The starting design was a nanobody predicted to sit against two helical stretches and the C-terminal tail of its target, a Streptomyces protein containing an RNA polymerase sigma factor 70 region 4 type 2 domain.

Target sequence: MRNESRYIQYARARSLAPGAARGVVDSVLRALVDDWPRIIMSDRPASEAWRILTRRVAAARNSPPFRDDRGTDAVHRALEGQEADVFLLRYRMSLSLEETADLMGLEVPAVTVALRKGMSDLLDPQ

Starting nanobody: EVQLVESGGGVVQPGGSLRLSCVASRIDYNIQLMAWYRQTPGNQRDWLATIFLDGSTNYADSVKGRFTVSRDNAKNTVYLQMNSLRPEDTALYYCRDVLTGYWGQGTLVTVSS

Predicted starting complex, target first:
């Protein structure tokens, strides 16, 4: 599955430890399989899948044993979740605008707007 | 966690040039989005320039045309080339890994005759 490795990279970028990242992504993929008829019939199946991933990653981060303490997620402290995710995918994971949009279930213009609006907030020294 | 080390600061006469370096201490970590700032006593740090992994750049109007940011990804190093220096460029210069929020300790640049 092409998205599995990208999901793991995202979980790692959100500071999950390697085992926790694998475990969370395995649970996400299982949930997608179990609910696939509903997901594929939705308006934006990729957006549904992304929502499941981000919710489970966020929940896992609330458990210190699952967190990798190497790094600071300054992006999610400074930006709203979707904008922060765009920055992580685009710049931490080096995905193109199109790849970022496809993975998140967004359109490319929404990715571009998120990058523009969020850049000044990220660069604020405070 | 990544540590950032600035170097290259010093004393220079007006009209002179300096090149600052910022080295990331973790070899297994590539700086994706690096920014340079400077700070004078009693003031906030001012953003100067940003450089992306692909080498593209943005500059504050106050330094555009005089300062140039570049990077050497193999050395995990970002540079700030400062030309035509003026006394008002005297400041403590910092690099920042924007996506992690980590700051270097700073390097002092003094421009005086």
């Amino acid at each position: 599955m092409r998205n599995e490795s990208r999901y793991i990279q995202y979980a790692r970028a959100r500071s999950l430890a390697p085992g926790a990242a694998r475990g969370v992504v395995d649970s996400v993929l299982r949930a997608l399989v179990d609910d696939w008829p509903r997901i594929i019939m939705s308006d934006r199946p990729a957006s549904e899948a992304w929502r499941i991933l981000t919710r489970r990653v966020a929940a896992a981060r609330n458990s210190p044993p699952f967190r990798d303490d190497r790094g600071t997620d300054a992006v999610h402290r400074a930006l709203e979740g979707q904008e922060a995710d765009v920055f992580l995918l685009r710049y931490r994971m080096s995905l193109s605008l199109e790849e970022t949009a496809d993975l998140m279930g967004l359109e490319v213009p929404a990715v571009t707007v998120a990058l523009r609006k969020g850049m000044s907030d990220l660069l604020d020294p405070q | 966690e990544v540590q950032l080390v600035e170097s290259g600061g010093g004393v220079v006469q007006p009209g002179g040039s300096l090149r600052l370096s910022c080295v990331a201490s973790r070899i297994d970590y590539n700086i994706q989005l690096m920014a340079w700032y400077r700070q004078t006593p009693g003031n906030q740090r001012d953003w100067l320039a940003t450089i992306f992994l692909d080498g593209s750049t943005n500059y504050a109007d106050s330094v555009k045309g005089r300062f140039t940011v570049s990077r050497d990804n193999a050395k995990n190093t970002v540079y700030l080339q400062m030309n035509s220096l003026r006394p008002e460029d005297t400041a403590l210069y910092y690099c920042r890994d924007v996506l992690t929020g980590y700051w270097g300790q700073g390097t002092l640049v003094t421009v005086s005759s």

Numbering is sequential along each chain and follows no antibody scheme. All structures and binding outcomes were computed rather than measured.

The binder's Gln32, Leu33, Phe52 and Leu99 lay across a patch formed by target Val75, Tyr91, Arg92 and Met119. Binder Val98 and Trp47 met the target's Leu122–Leu123 pair, while Tyr37 and Arg96 hydrogen-bonded to the nearby target backbone. Framework residues Tyr37, Arg45 and Trp103 rested against target Pro125. Each round edited the template, the best design up to that point.

Round 1 combined Gln32→Leu, Phe52→Glu and Val98→Ile, under which the interface was predicted to become stronger. Leu32 shifted from target Tyr91 to Arg92, Glu52 kept Tyr91 but gave up Met119, and Ile98 still covered Leu122 and Leu123. Binder Arg45 lost target Pro125. These contacts did not readily explain the gain, but all three edits entered the template.

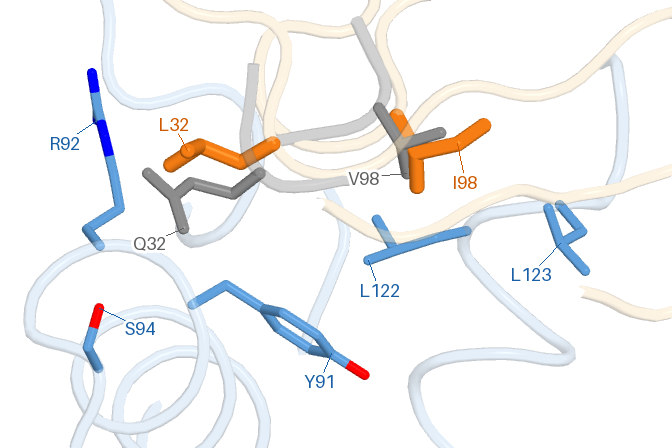
Val98→Ile and Gln32→Leu near target Tyr91, Arg92, Leu122 and Leu123, with old side chains gray, new ones orange and target residues blue. Dashes in these pictures mark polar contacts in a single prediction; only those that persist from model to model count as bonds in the text.

In round 2, with Asp28→Thr and Leu99→Gly, the predicted interaction was greatly weakened. Position 28 made no lasting contact in either form. Leu99 had nestled among target Val75, Tyr91 and Arg92, whereas glycine only grazed Val75 and Arg92. Removing that hydrophobic side chain was the likelier cause, and the template was unchanged.

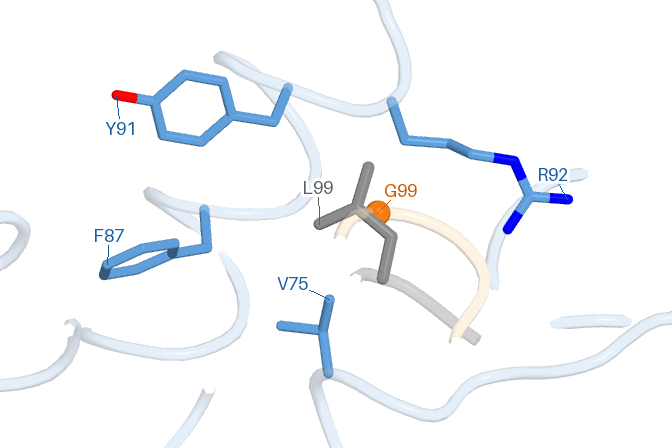
Leu99→Gly beside target Val75, Phe87, Tyr91 and Arg92.

Round 3's Leu33→Ile and Thr100→Asp produced tighter predicted binding than the template. Ile33 retained the contacts with target Tyr91 and Met119. Thr100 had merely brushed target Ala74, but Asp100 formed a salt bridge with Arg92. The new charge pair plausibly helped, although it was not tested alone. Both edits were carried forward.

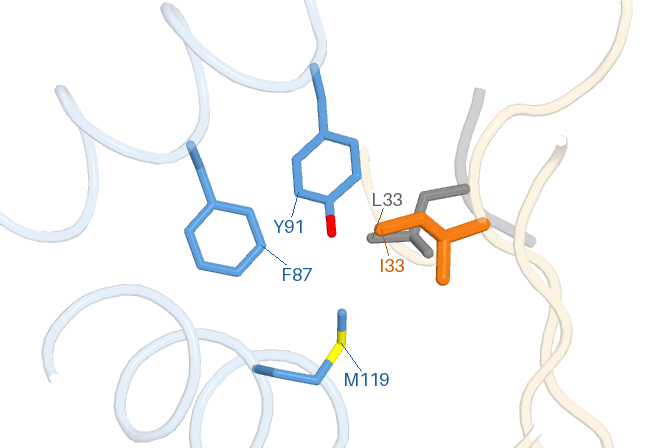
Leu33→Ile beside target Phe87, Tyr91 and Met119.

Under Ile98→Leu, Leu99→Pro and Asp100→Asn in round 4, the modelled interface became much weaker. Leu98 added target Met119, and Pro99 kept the leucine's partners, Phe87, Tyr91 and Arg92. Neutral Asn100 reduced the salt bridge with target Arg92 to a hydrogen bond. The lost charge and proline's constraint on the loop may both have contributed.

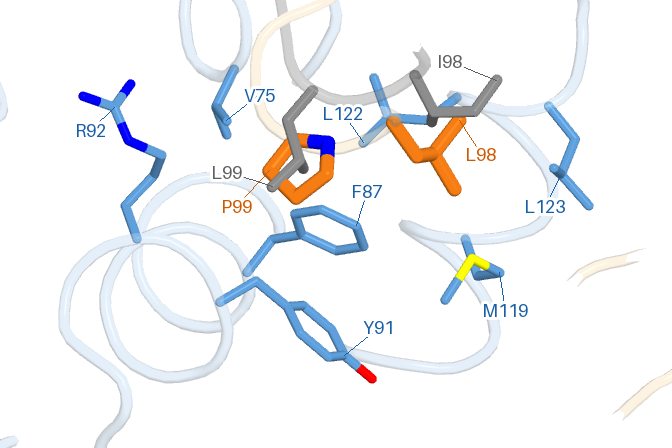
Leu99→Pro and Ile98→Leu among target Phe87, Tyr91, Arg92, Met119, Leu122 and Leu123.

In round 5, the Thr50→Tyr, Arg96→Ala and Ile98→Met variant had a weakened predicted interaction. Tyr50 gained packing against target Met119 and Leu123, but Met98 lost Leu123, and Ala96 could not replace arginine's hydrogen bond to the Leu122 backbone. The added aromatic contact apparently did not offset these losses.

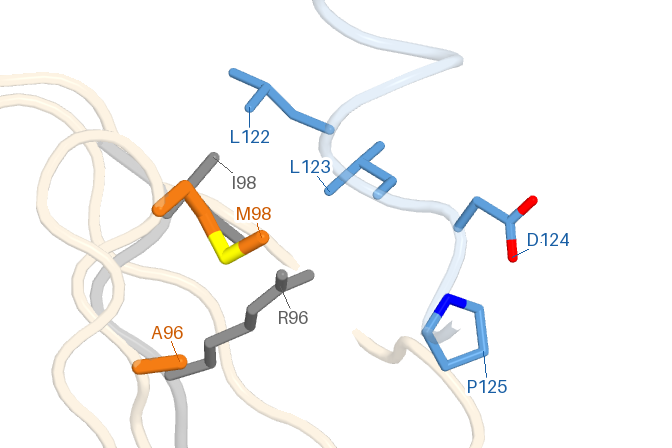
Ile98→Met and Arg96→Ala beside target Leu122 to Pro125.

Round 6 introduced Leu32→Phe and Thr50→Val, which gave roughly equivalent predicted binding. Phe32 leaned on target Tyr91 as the leucine now did, and Val50 firmed up a marginal contact with Leu123. Both positions seemed tolerant of these nonpolar replacements, but neither edit was kept.

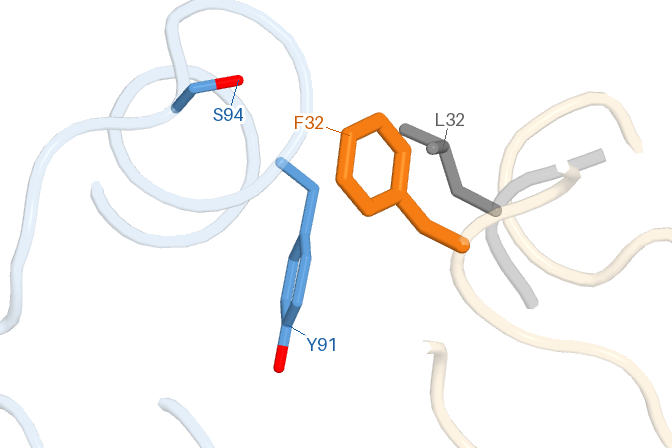
Leu32→Phe beside target Tyr91 and Ser94.

With Ile33→Leu, Ile98→Pro and Asp100→Thr in round 7, the interface was expected to become weaker. Pro98 kept both target leucines, but Leu33 lost Tyr91 and the neighbouring Leu99 lost Phe87. Thr100 only skimmed target Ala74, Arg77 and Arg92. Thinner packing and the missing salt bridge were both plausible causes.

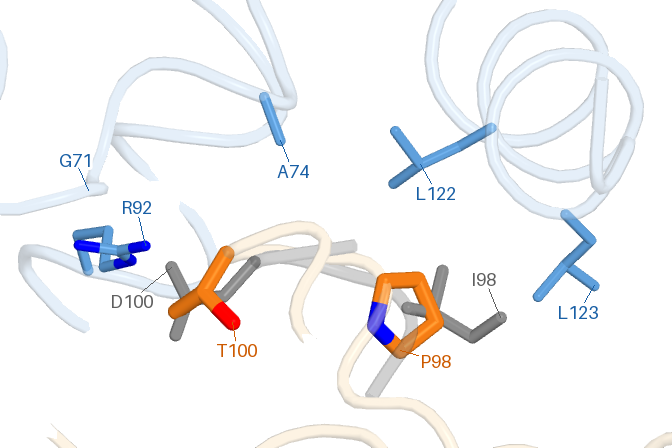
Ile98→Pro and Asp100→Thr near target Ala74, Arg92, Leu122 and Leu123.

In round 8, Ala35→Ser and Asp100→Tyr weakened the computed interaction. Position 35 remained at the fringe of target Leu123, while Tyr100 lay against Arg92 without pairing with its charge. This suggested that aromatic packing was a poor substitute for a carboxylate there.

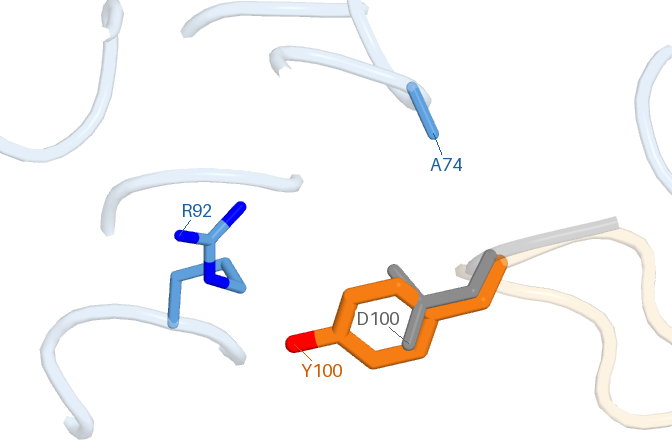
Asp100→Tyr beside target Ala74 and Arg92.

Round 9's Ile33→Val and Leu99→Glu produced far looser predicted binding, and the binder could not be placed reliably. The edits shortened a side chain facing target Tyr91 and Met119 and put a charge where leucine had met Phe87, Tyr91 and Arg92. Despite the arginine, this largely nonpolar site may have been unsuited to an acid.

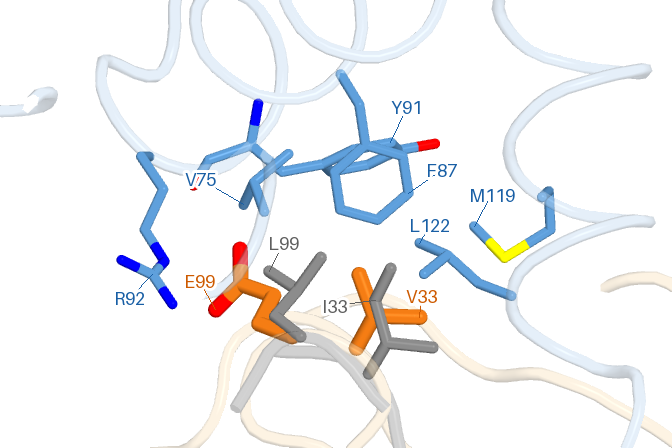
Leu99→Glu and Ile33→Val with target Phe87, Tyr91, Arg92 and Met119.

Under Arg96→Leu, Ile98→Trp and Leu99→Arg in round 10, the predicted interface became much weaker, with no dependable binding geometry. Together the edits removed a donor to the target's Leu122 backbone, added bulk beside Leu122 and Leu123, and brought positive charge toward Arg92. Any of these could have been disruptive.

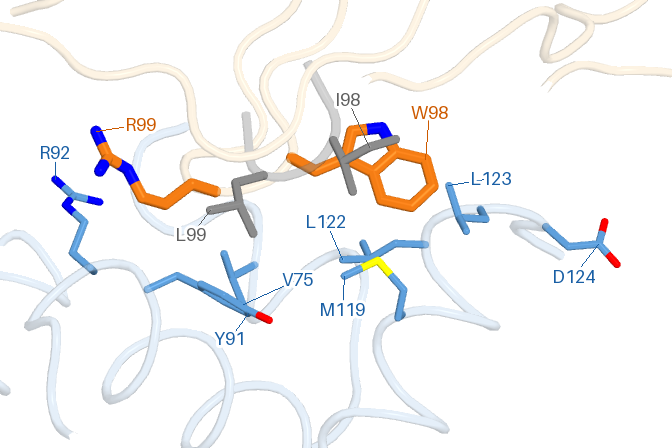
Leu99→Arg and Ile98→Trp with target Tyr91, Arg92, Leu122 and Leu123.

In the round 11 variant, carrying Leu32→Phe, Ile33→Phe and Glu52→Phe, the modelled interaction was greatly weakened. Phe33 reached further, to target Phe87 and Leu123, but the binder shifted and its Leu99 lost Phe87. Phe52 touched target Met119 while forfeiting the hydrogen bond that Glu52 had been making to Tyr91. Since phenylalanine had been accommodated at 32 and 52 before, Phe33 or the combined bulk may have crowded the site.

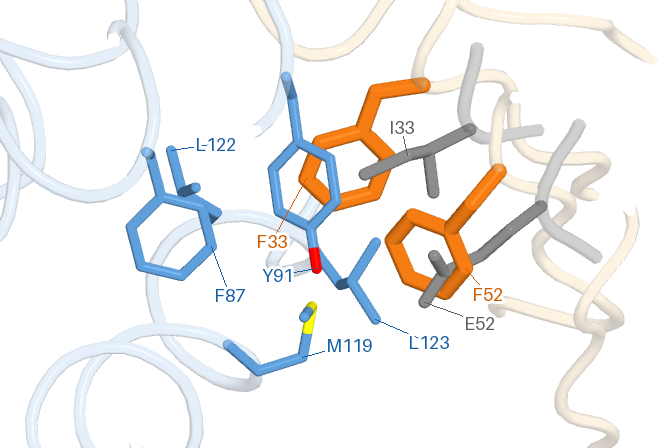
Ile33→Phe and Glu52→Phe among target Phe87, Tyr91, Met119 and Leu123.

Round 12 paired Arg96→Leu with Ile98→Met and gave much looser predicted binding, without a trustworthy placement. Leucine has no side-chain donor to replace arginine's bond to the target's Leu122 backbone, and Met98 had lost Leu123 in round 5. Both changes may have loosened the hold on this helix end.

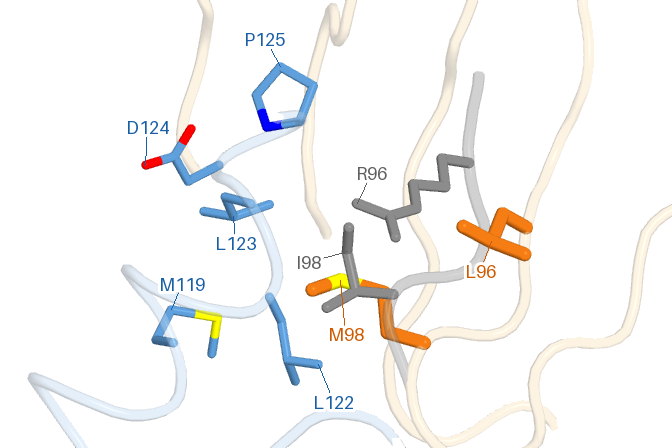
Ile98→Met and Arg96→Leu with target Met119 and Leu122 to Pro125.

With Arg96→Tyr and Ile98→Leu in round 13, the interface was predicted to become far weaker. Leu98 again extended to target Met119, but Tyr96 only brushed Leu122 and formed no hydrogen bond. Its rigid ring apparently could not stand in for arginine's flexible, charged side chain.

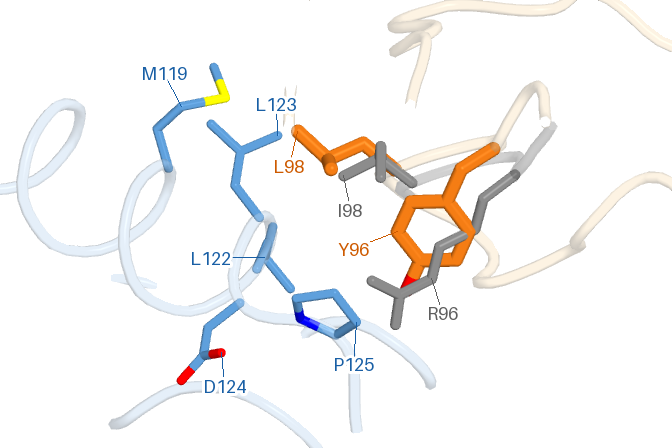
Ile98→Leu and Arg96→Tyr beside target Met119 and Leu122 to Pro125.

In round 14, with Ile98→Thr, Leu99→Ile and Asp100→Glu, the predicted interaction was weakened. Glu100 preserved the salt bridge with target Arg92, but Thr98 lost Leu123 and Ile99 retained only Tyr91. The charge pair seemed insufficient once the adjacent hydrophobic packing had thinned.

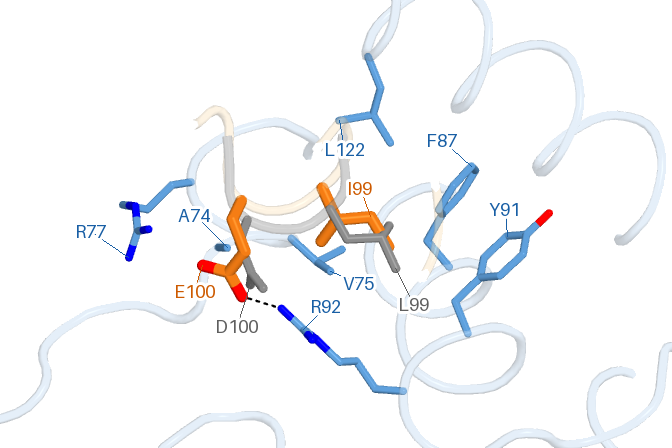
Leu99→Ile and Asp100→Glu near target Val75, Phe87, Tyr91 and Arg92.

Round 15's Leu32→Pro and Ile98→Val produced tighter predicted binding. Pro32 stayed against target Tyr91, and the restored Val98 kept Leu122 and Leu123. Target Phe87 passed from binder Leu99 to Ile33. Proline may have shaped CDR1 favorably, though the contacts did not establish a cause. Both edits joined the template.

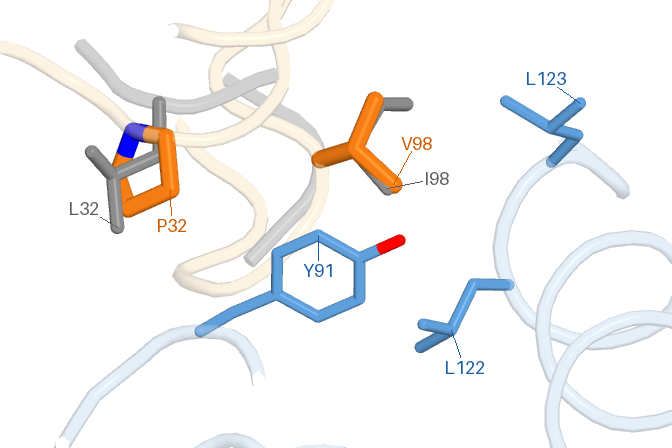
Ile98→Val and Leu32→Pro beside target Tyr91, Leu122 and Leu123.

Under Tyr29→Leu and Leu99→Ile in round 16, the computed interface became weaker. In this template Tyr29 hydrogen-bonded to target Arg92, a contact that leucine abolished. Ile99 kept Tyr91 but lost Val75 and Arg92, and binder Ile33 lost Phe87. As in round 14, isoleucine's branching near the backbone appeared to fit position 99 less well.

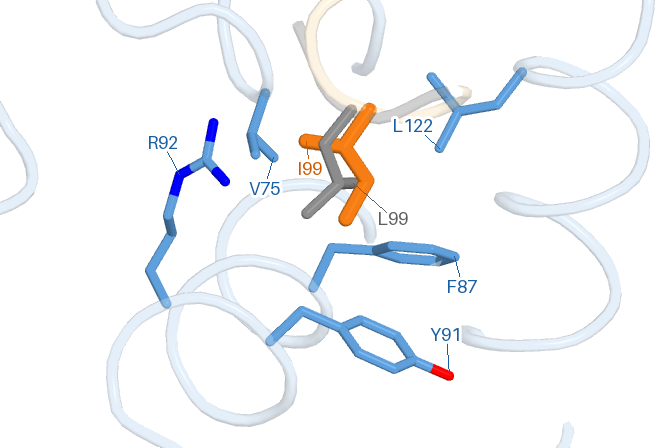
Leu99→Ile beside target Val75, Phe87, Tyr91 and Arg92.

In round 17, Ile33→Pro, Arg96→Asn and Asp100→Glu greatly weakened the predicted interaction and left the binder's position uncertain. Glu100 had paired with target Arg92 before, so suspicion fell on the other edits. Proline replaced a side chain spanning target Phe87, Tyr91 and Met119, and asparagine was probably too short to reach the Leu122 backbone.

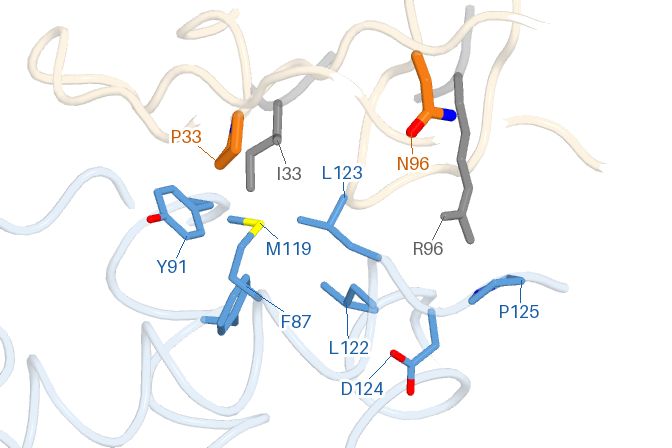
Ile33→Pro and Arg96→Asn with target Phe87, Tyr91, Met119 and Leu122.

Round 18's Leu99→Arg and Asp100→Gly gave far looser predicted binding and no reliable complex. The edits removed both the leucine among target Val75, Tyr91 and Arg92 and the acid paired with Arg92. The incoming positive charge may also have repelled that arginine.

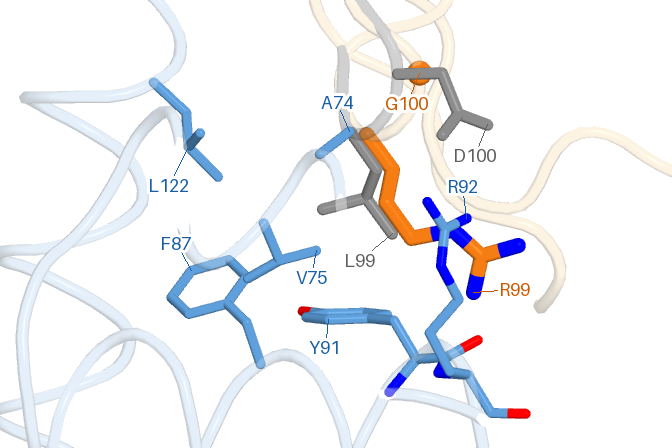
Leu99→Arg and Asp100→Gly near target Val75, Tyr91 and Arg92, with the variant laid onto the earlier design's pose.

With Tyr29→Thr and Arg96→Ser in round 19, the interface was expected to become weaker. Neither new residue stayed in contact, so the hydrogen bonds to target Arg92 and the Leu122 backbone disappeared. Both replacements were polar but probably lacked the reach.

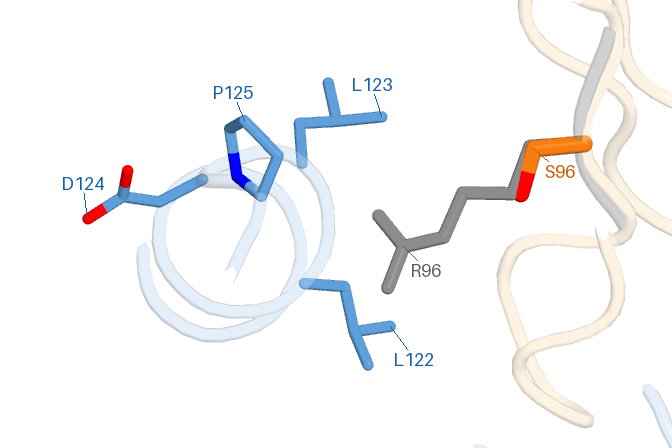
Arg96→Ser beside target Leu122 to Pro125.

The best design overall came from round 15. It differed from the start by Gln32→Pro, Leu33→Ile, Phe52→Glu and Thr100→Asp, and it had a confidently modelled interface and much stronger predicted binding.

Final nanobody: EVQLVESGGGVVQPGGSLRLSCVASRIDYNIPIMAWYRQTPGNQRDWLATIELDGSTNYADSVKGRFTVSRDNAKNTVYLQMNSLRPEDTALYYCRDVLDGYWGQGTLVTVSS

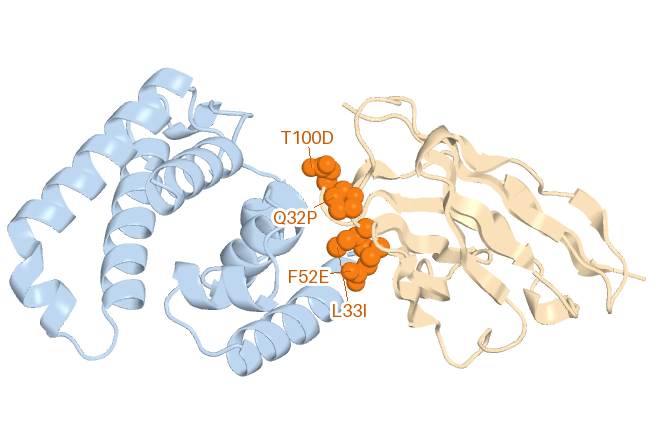
The final complex, with the target pale blue, the binder pale orange and side chains that differ from the start as orange spheres.

For this target, the predictions favored a compact hydrophobic core bordered by polar contacts. Leucine at binder position 99 and isoleucine at 33 covered target Val75, Phe87, Tyr91 and Met119, while valine or isoleucine at 98 suited Leu122 and Leu123. Target Arg92 was served by an acid at 100 and the tyrosine at 29, and Tyr91 by glutamate at 52 and proline at the more tolerant position 32. Arginine at 96 held the target's Leu122 backbone, and the unedited Tyr37, Arg45, Trp47 and Trp103 enclosed Leu123 and Pro125.

The predictions disfavored every variant that replaced binder Arg96 or Leu99, particularly those with charge, glycine or proline at 99. They also argued against losing the acid at 100, shortening Tyr29 or crowding aromatic rings around target Tyr91. Because edits were always made in combination, these preferences for individual positions remained inferences.